Mutating a minibinder against bacterial adenosylcobinamide kinase

Target sequence: MHLIIGGSASGKSAFGEQAALDTGAETRYYLAAMHPWGKEGKERVIRHRKQRSGKGFYTIEAYHHLEKVLLGAGEKEGRVVLLECMSNLVANEQFEAGGSDKEILQRVKRGIRHLQTCAEYVIVITNEVFSDGNVYEEQTRRYLALLGQVNQDLACMADQVTEVVYGIGVPVKNIDSSLWNFV

Starting binder sequence: MSEKEEELKMIKIQLKLAKLKMKALKKAMKKLKKKGEWSEEQRKAMEASLKRYKKQVEILQEEFEEVLKR

Structure prediction before any mutation:
Amino acid sequence: MHLIIGGSASGKSAFGEQAALDTGAETRYYLAAMHPWGKEGKERVIRHRKQRSGKGFYTIEAYHHLEKVLLGAGEKEGRVVLLECMSNLVANEQFEAGGSDKEILQRVKRGIRHLQTCAEYVIVITNEVFSDGNVYEEQTRRYLALLGQVNQDLACMADQVTEVVYGIGVPVKNIDSSLWNFV
Amino acid sequence: MSEKEEELKMIKIQLKLAKLKMKALKKAMKKLKKKGEWSEEQRKAMEASLKRYKKQVEILQEEFEEVLKR
């Protein structure tokens, strides 16, 4: 699994799409975690679907419970899955599907393991969580903590971790994988 | 493991990850500077990211000490 971390406008979406193309996989799936809210949200989703279809991606809407995602008949070899974005998925898991923080964390991790059985290559895009010292209301604080835990666990599970900064991919895990054995 | 011990463990993992990201970022910046293969905007963005990780390490270190005192 390849974890791609970046902030807003970092270029992480384009990086992830190119990483999927670079696998050489014959079949490319895009798992869209963001809900198309309202007319503008639907137009954005339609525009992005057209752009990805032109690159040979099949879009699947996957808002929560990744362990229930079906990629259709066939073998995992020659398949790539690009999940965008873990920040949306965690929000959907917390606010729509529900459960304790521990249950949600394990459900997300089971979902990633499930995708690894369905596709030869799994690429996950996520947002970095920074502590800024602000006091947030309880549900927002819970979300940020949960997303931080998810990102941390996925980084430990991943074979590759890349941070994207203004279009530059910075390899965090691949050069010194021994540093990840601490976790 | 107690709730305190779990919290300390999580902070240590966060510290390790932040330090690894800083190390990777510094290495990438040194390589890009030597080759001249970055824009001014990219340089500024990478320096800003490094500054944010440095601040994150400071915050996490303070949080670790605070939890340890409990």

The site on the target combines a largely hydrophobic strand surface (V165, I168, V170, V172), the loop aromatics F130 and Y166, the acidic E128 and E163, and a helical flank bearing Q149, Q152, A155 and W180. The binder is a 70-residue pair of helices, so any higher residue number belongs to the target. All structures and binding outcomes here are computed predictions, with nothing measured experimentally. Each candidate mutates the parent, the best binder so far, and is compared with it.

The first candidate, I59V in helix 2, leaves predicted binding about the same. Isoleucine only grazes target S131, and the shorter valine has no lasting contact, so this edge appears to contribute little. The starting design remains the parent.

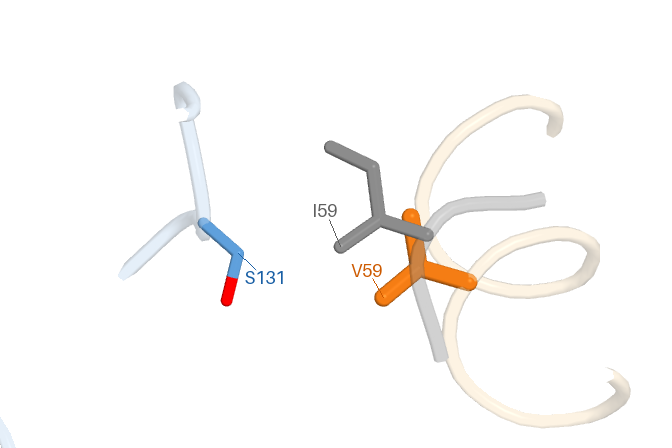
I59V beside target S131, with the old side chain in gray, the new one in orange and the target in blue. Here and below, any dashes link polar atoms that lie close in one sampled model; the description keeps to bonds found in a majority of the models.

Q14A, in helix 1, is predicted to boost binding. Both residues just brush target Q152, but the backbone of binder M10 now hydrogen-bonds to it. A smaller side chain may let the helix settle closer. Q14A is carried forward.

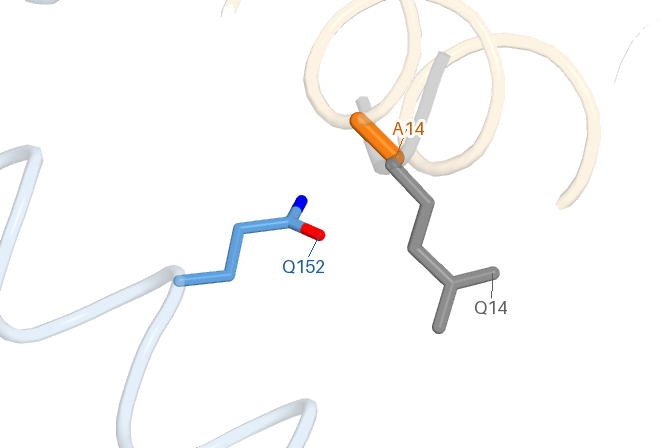
Q14A next to target Q152.

L17R+L20F+E41S is a far poorer predicted binder. In the parent, L17 rests against target A155 and W180, L20 skims V172 and L179, and E41 lies against Y166. The candidate cannot be placed reliably, so its contacts are unknown. Putting a charge into the hydrophobic seat of L17 is a plausible cause, though the mutations are not separated. The parent stays.

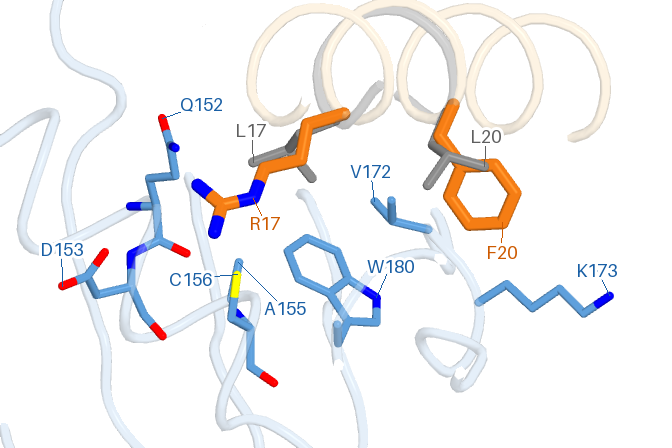
L17R and L20F laid onto the parent's pose, near target residues including A155, V172 and W180.

Q42L+Y53K, both in helix 2, is predicted to diminish binding sharply and is dropped. Binder Q42 hydrogen-bonds to the target's Y166 backbone and touches I168, while Y53 hydrogen-bonds to E128 and E163 and leans on F130. No dependable binding mode emerges for the candidate. Leucine cannot make the glutamine's hydrogen bond, and flexible lysine may be a poor substitute for a ring, even beside acidic residues.

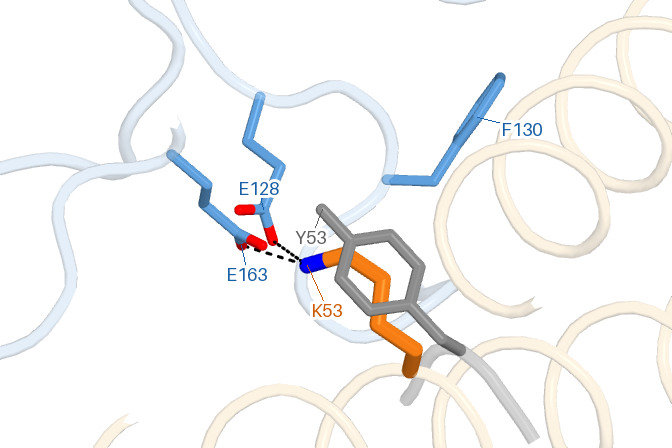
Y53K among target E128, F130 and E163.

Y53H+Q56E outperforms the parent in silico by a wide margin. H53 keeps the hydrogen bond to target E163 but gives up the E128 and F130 contacts, and position 56 remains peripheral, brushing V129 instead of F130. Binder S49 gains contact with V165, while the K21 salt bridge to E128 and the contacts of M10 and I13 with Q152 disappear. These changes do not readily explain so large a gain, although a compact polar ring may fit better beside E163. Both mutations enter the parent.

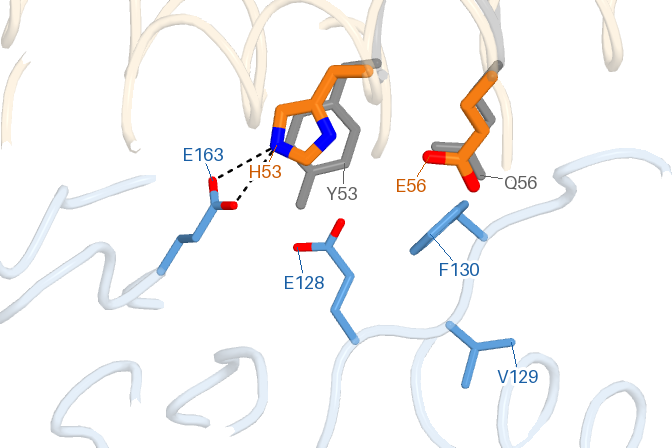
Y53H and Q56E with target E128, V129, F130 and E163.

A14V+A24V+L25W, all in helix 1, is predicted to bind much more weakly. The parent's A14 is barely within reach of target Q152, A24 sits against V172, and L25 against V170. Each replacement is bulkier, and the resulting complex is too uncertain to interpret. Crowding of a close-fitting helix face is a reasonable guess. None is kept.

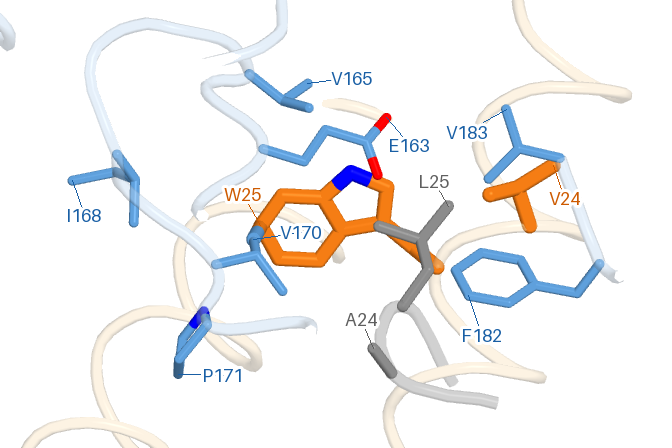
A24V and L25W near target residues including V165, I168 and V170.

E41Y+A45V is expected to hurt binding severely. Both original helix 2 residues lie against target Y166, and the candidate finds no trustworthy position on the target. An added ring and a branched side chain may leave too little room for that tyrosine. The parent is unchanged.

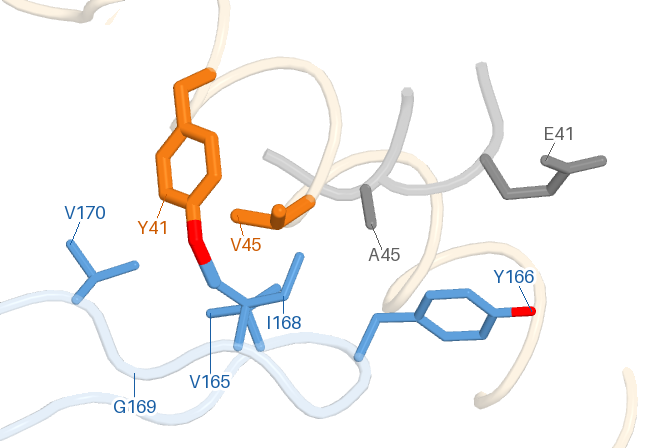
E41Y and A45V around target Y166, with V165 and I168 nearby.

A14S+K31R makes no appreciable difference to predicted binding. S14 hydrogen-bonds to target Q152, which alanine only brushed, and binder I13 regains contact there. Position 31 stays clear of the target with either side chain. New hydrogen bonds need not pay off, perhaps because they replace bonds to water. Neither mutation is retained.

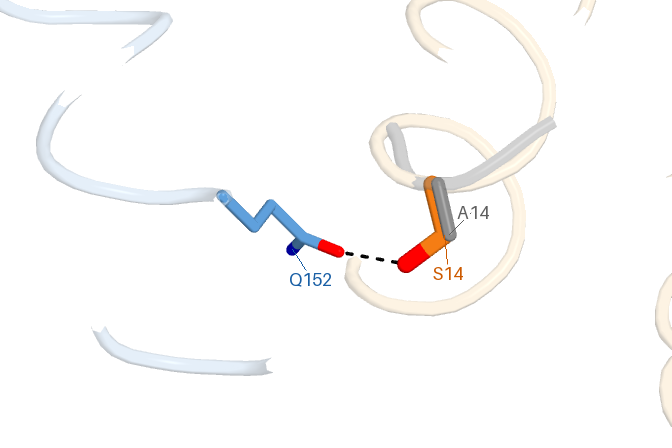
A14S beside target Q152.

With M10N, in helix 1, the design is predicted to bind more tightly. Methionine makes only glancing contact with target Q149, Q152 and D153. Asparagine hydrogen-bonds to Q149 and Q152, its backbone also bonds to Q152, and binder I13 closes against that glutamine. An amide can both donate and accept hydrogen bonds, which likely suits this polar patch. This candidate becomes the parent.

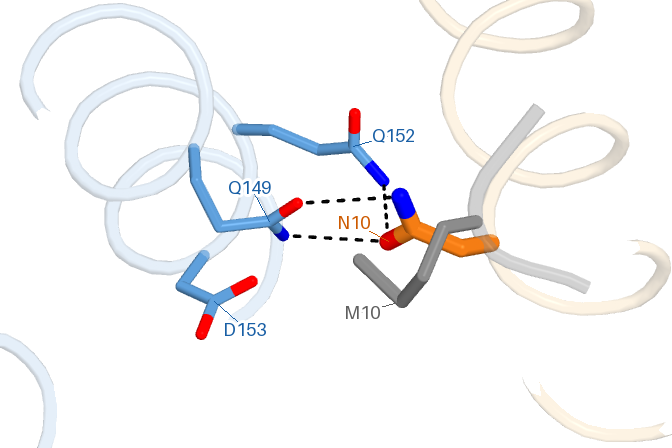
M10N with target Q149, Q152 and D153.

A28L+S49K+I59F underperforms in silico. L28 in helix 1 touches target V170 as alanine did. In helix 2, K49 trades serine's hydrogen bond to E163 for a salt bridge with E128, and F59 spreads over S131, D132 and G133. Binder K16 gains a hydrogen bond to the L179 backbone, but L32 leaves I168 and Q42 loses its bond to the Y166 backbone. The larger residues may pry that end of the binder away. The parent stands.

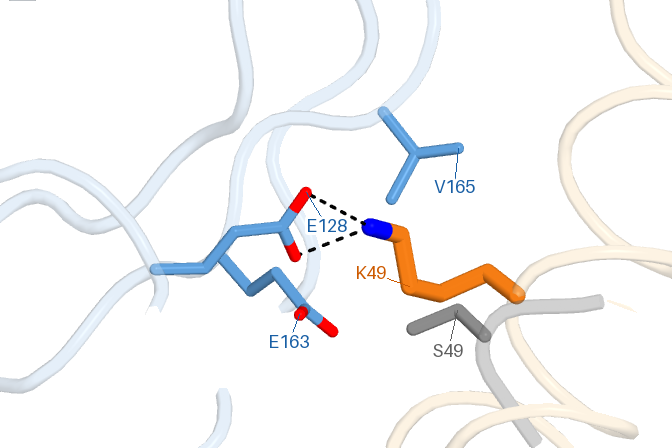
S49K among target E128, E163 and V165.

N10M+E41P+R52F gives a much poorer predicted binder and is discarded. M10 keeps the backbone bond to target Q152 but loses the side-chain hydrogen bonds, undoing the earlier improvement. P41 still meets Y166, though proline can disturb a helix. F52 lies against E128 and F130, but cannot form the salt bridge that R52 makes with E128 in the parent. Binder K21 pairs with E128 instead, apparently without making up for the losses.

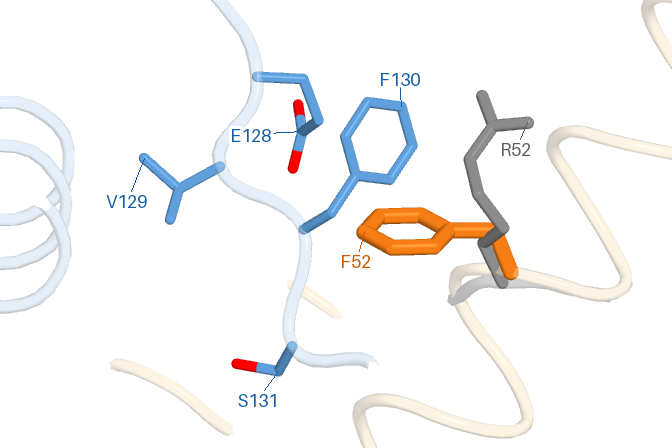
R52F against target E128, V129, F130 and S131.

L32E+R52F is predicted to diminish binding. At the far end of helix 1, leucine covers target I168, whereas the charged glutamate makes no sustained contact. F52 again loses the E128 salt bridge, which passes to binder K21. Binder W38 moves onto I168 and M46 onto V170, yet the result is still a loss. Both candidates containing R52F fare worse, but neither isolates it. The parent keeps L32 and R52.

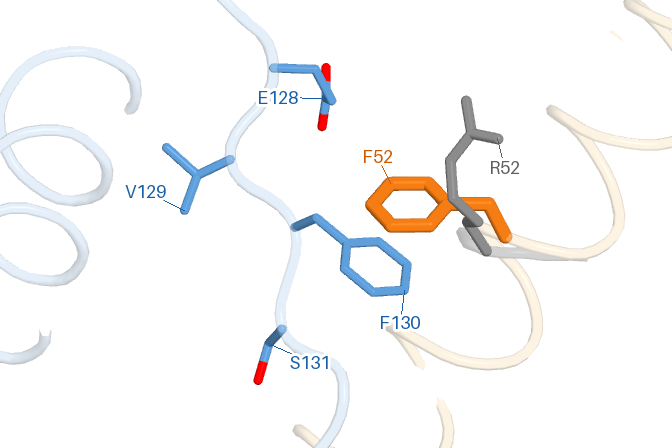
R52F with target E128 and F130 and their neighbors V129 and S131.

W38I, in the loop between the binder's helices, is neutral for predicted binding. Neither residue stays in touch with the target, which probably explains the tolerance. W38 remains.

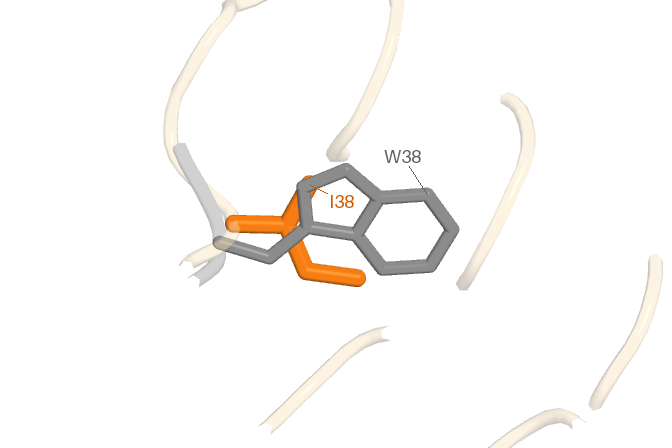
W38I, with no target residue close enough to be drawn.

K21H+K33T+M46F is expected to help binding. In helix 1, H21 keeps lysine's contact with target V172 and adds a hydrogen bond to E163, while position 33 remains off the interface. In helix 2, methionine reaches only V165, but F46 covers V165, I168 and V170. Binder L17 also gains contact with Q152, L25 with E163, and H53 with F130. A further partner for E163 and a broad ring over the hydrophobic strands could both contribute, though their shares are unresolved. All three mutations are carried forward.

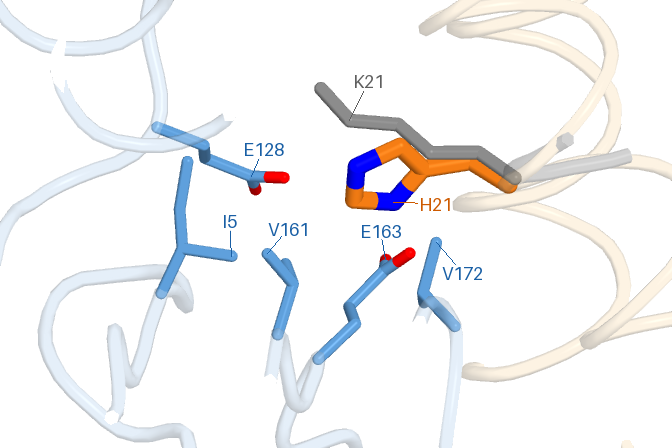
K21H amid target I5, E128, V161, E163 and V172.

S49A, in helix 2, leaves predicted binding essentially level. Alanine gives up the hydrogen bond to target E163 and only skirts E163 and V165, while binder L20 loses contact with W180. The serine bond seems dispensable, perhaps because binder H21 and H53 also engage E163. S49 stays.

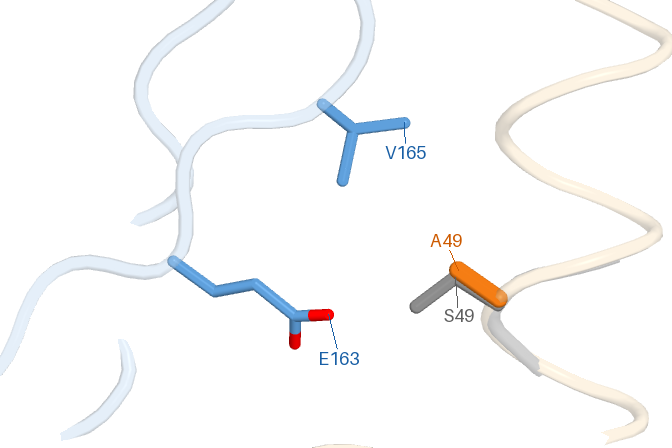
S49A near target E163 and V165.

The best design overall is therefore the parent carrying M10N+Q14A+K21H+K33T+M46F+Y53H+Q56E. It has a confidently modelled interface and is predicted to bind far more tightly than the starting design.

Final binder sequence: MSEKEEELKNIKIALKLAKLHMKALKKAMKKLTKKGEWSEEQRKAFEASLKRHKKEVEILQEEFEEVLKR

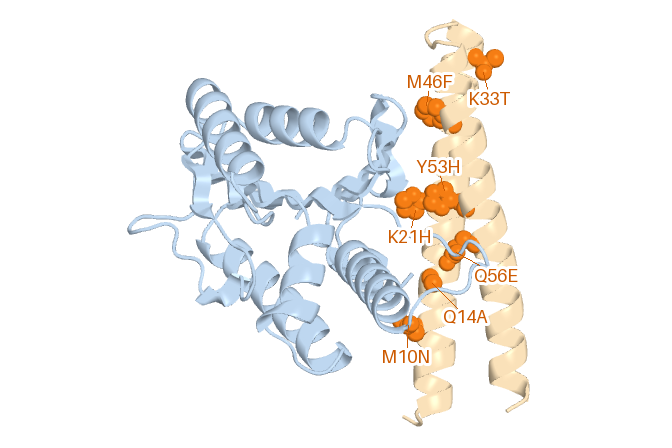
The final complex, with the target in pale blue, the binder in pale orange and side chains that differ from the start as orange spheres.

For this target, the predictions favor a hydrophobic binder face with polar partners in specific places. Binder L17 and L20 cover target W180, while A24, L25, A28, L32 and F46 cover the strand valines and I168. Target Y166 is accommodated by E41 and a small A45, with Q42 bonding to its backbone. Target E163 is best served by histidines at 21 and 53, with a small residue at 49, and R52 supplies both a charge for E128 and contact with F130. The clearest single-mutation support is for asparagine at 10, facing Q149 and Q152, and a small residue at 14. Positions 31, 38 and 59 appear to offer little.

The predictions disfavor charges at binder 17 and 32, extra bulk at 24, 25 and 45, lysine at 49 or 53, and removing the polar groups of Q42 or R52. These cautions all come from combined mutations, so each is an inference about the individual position.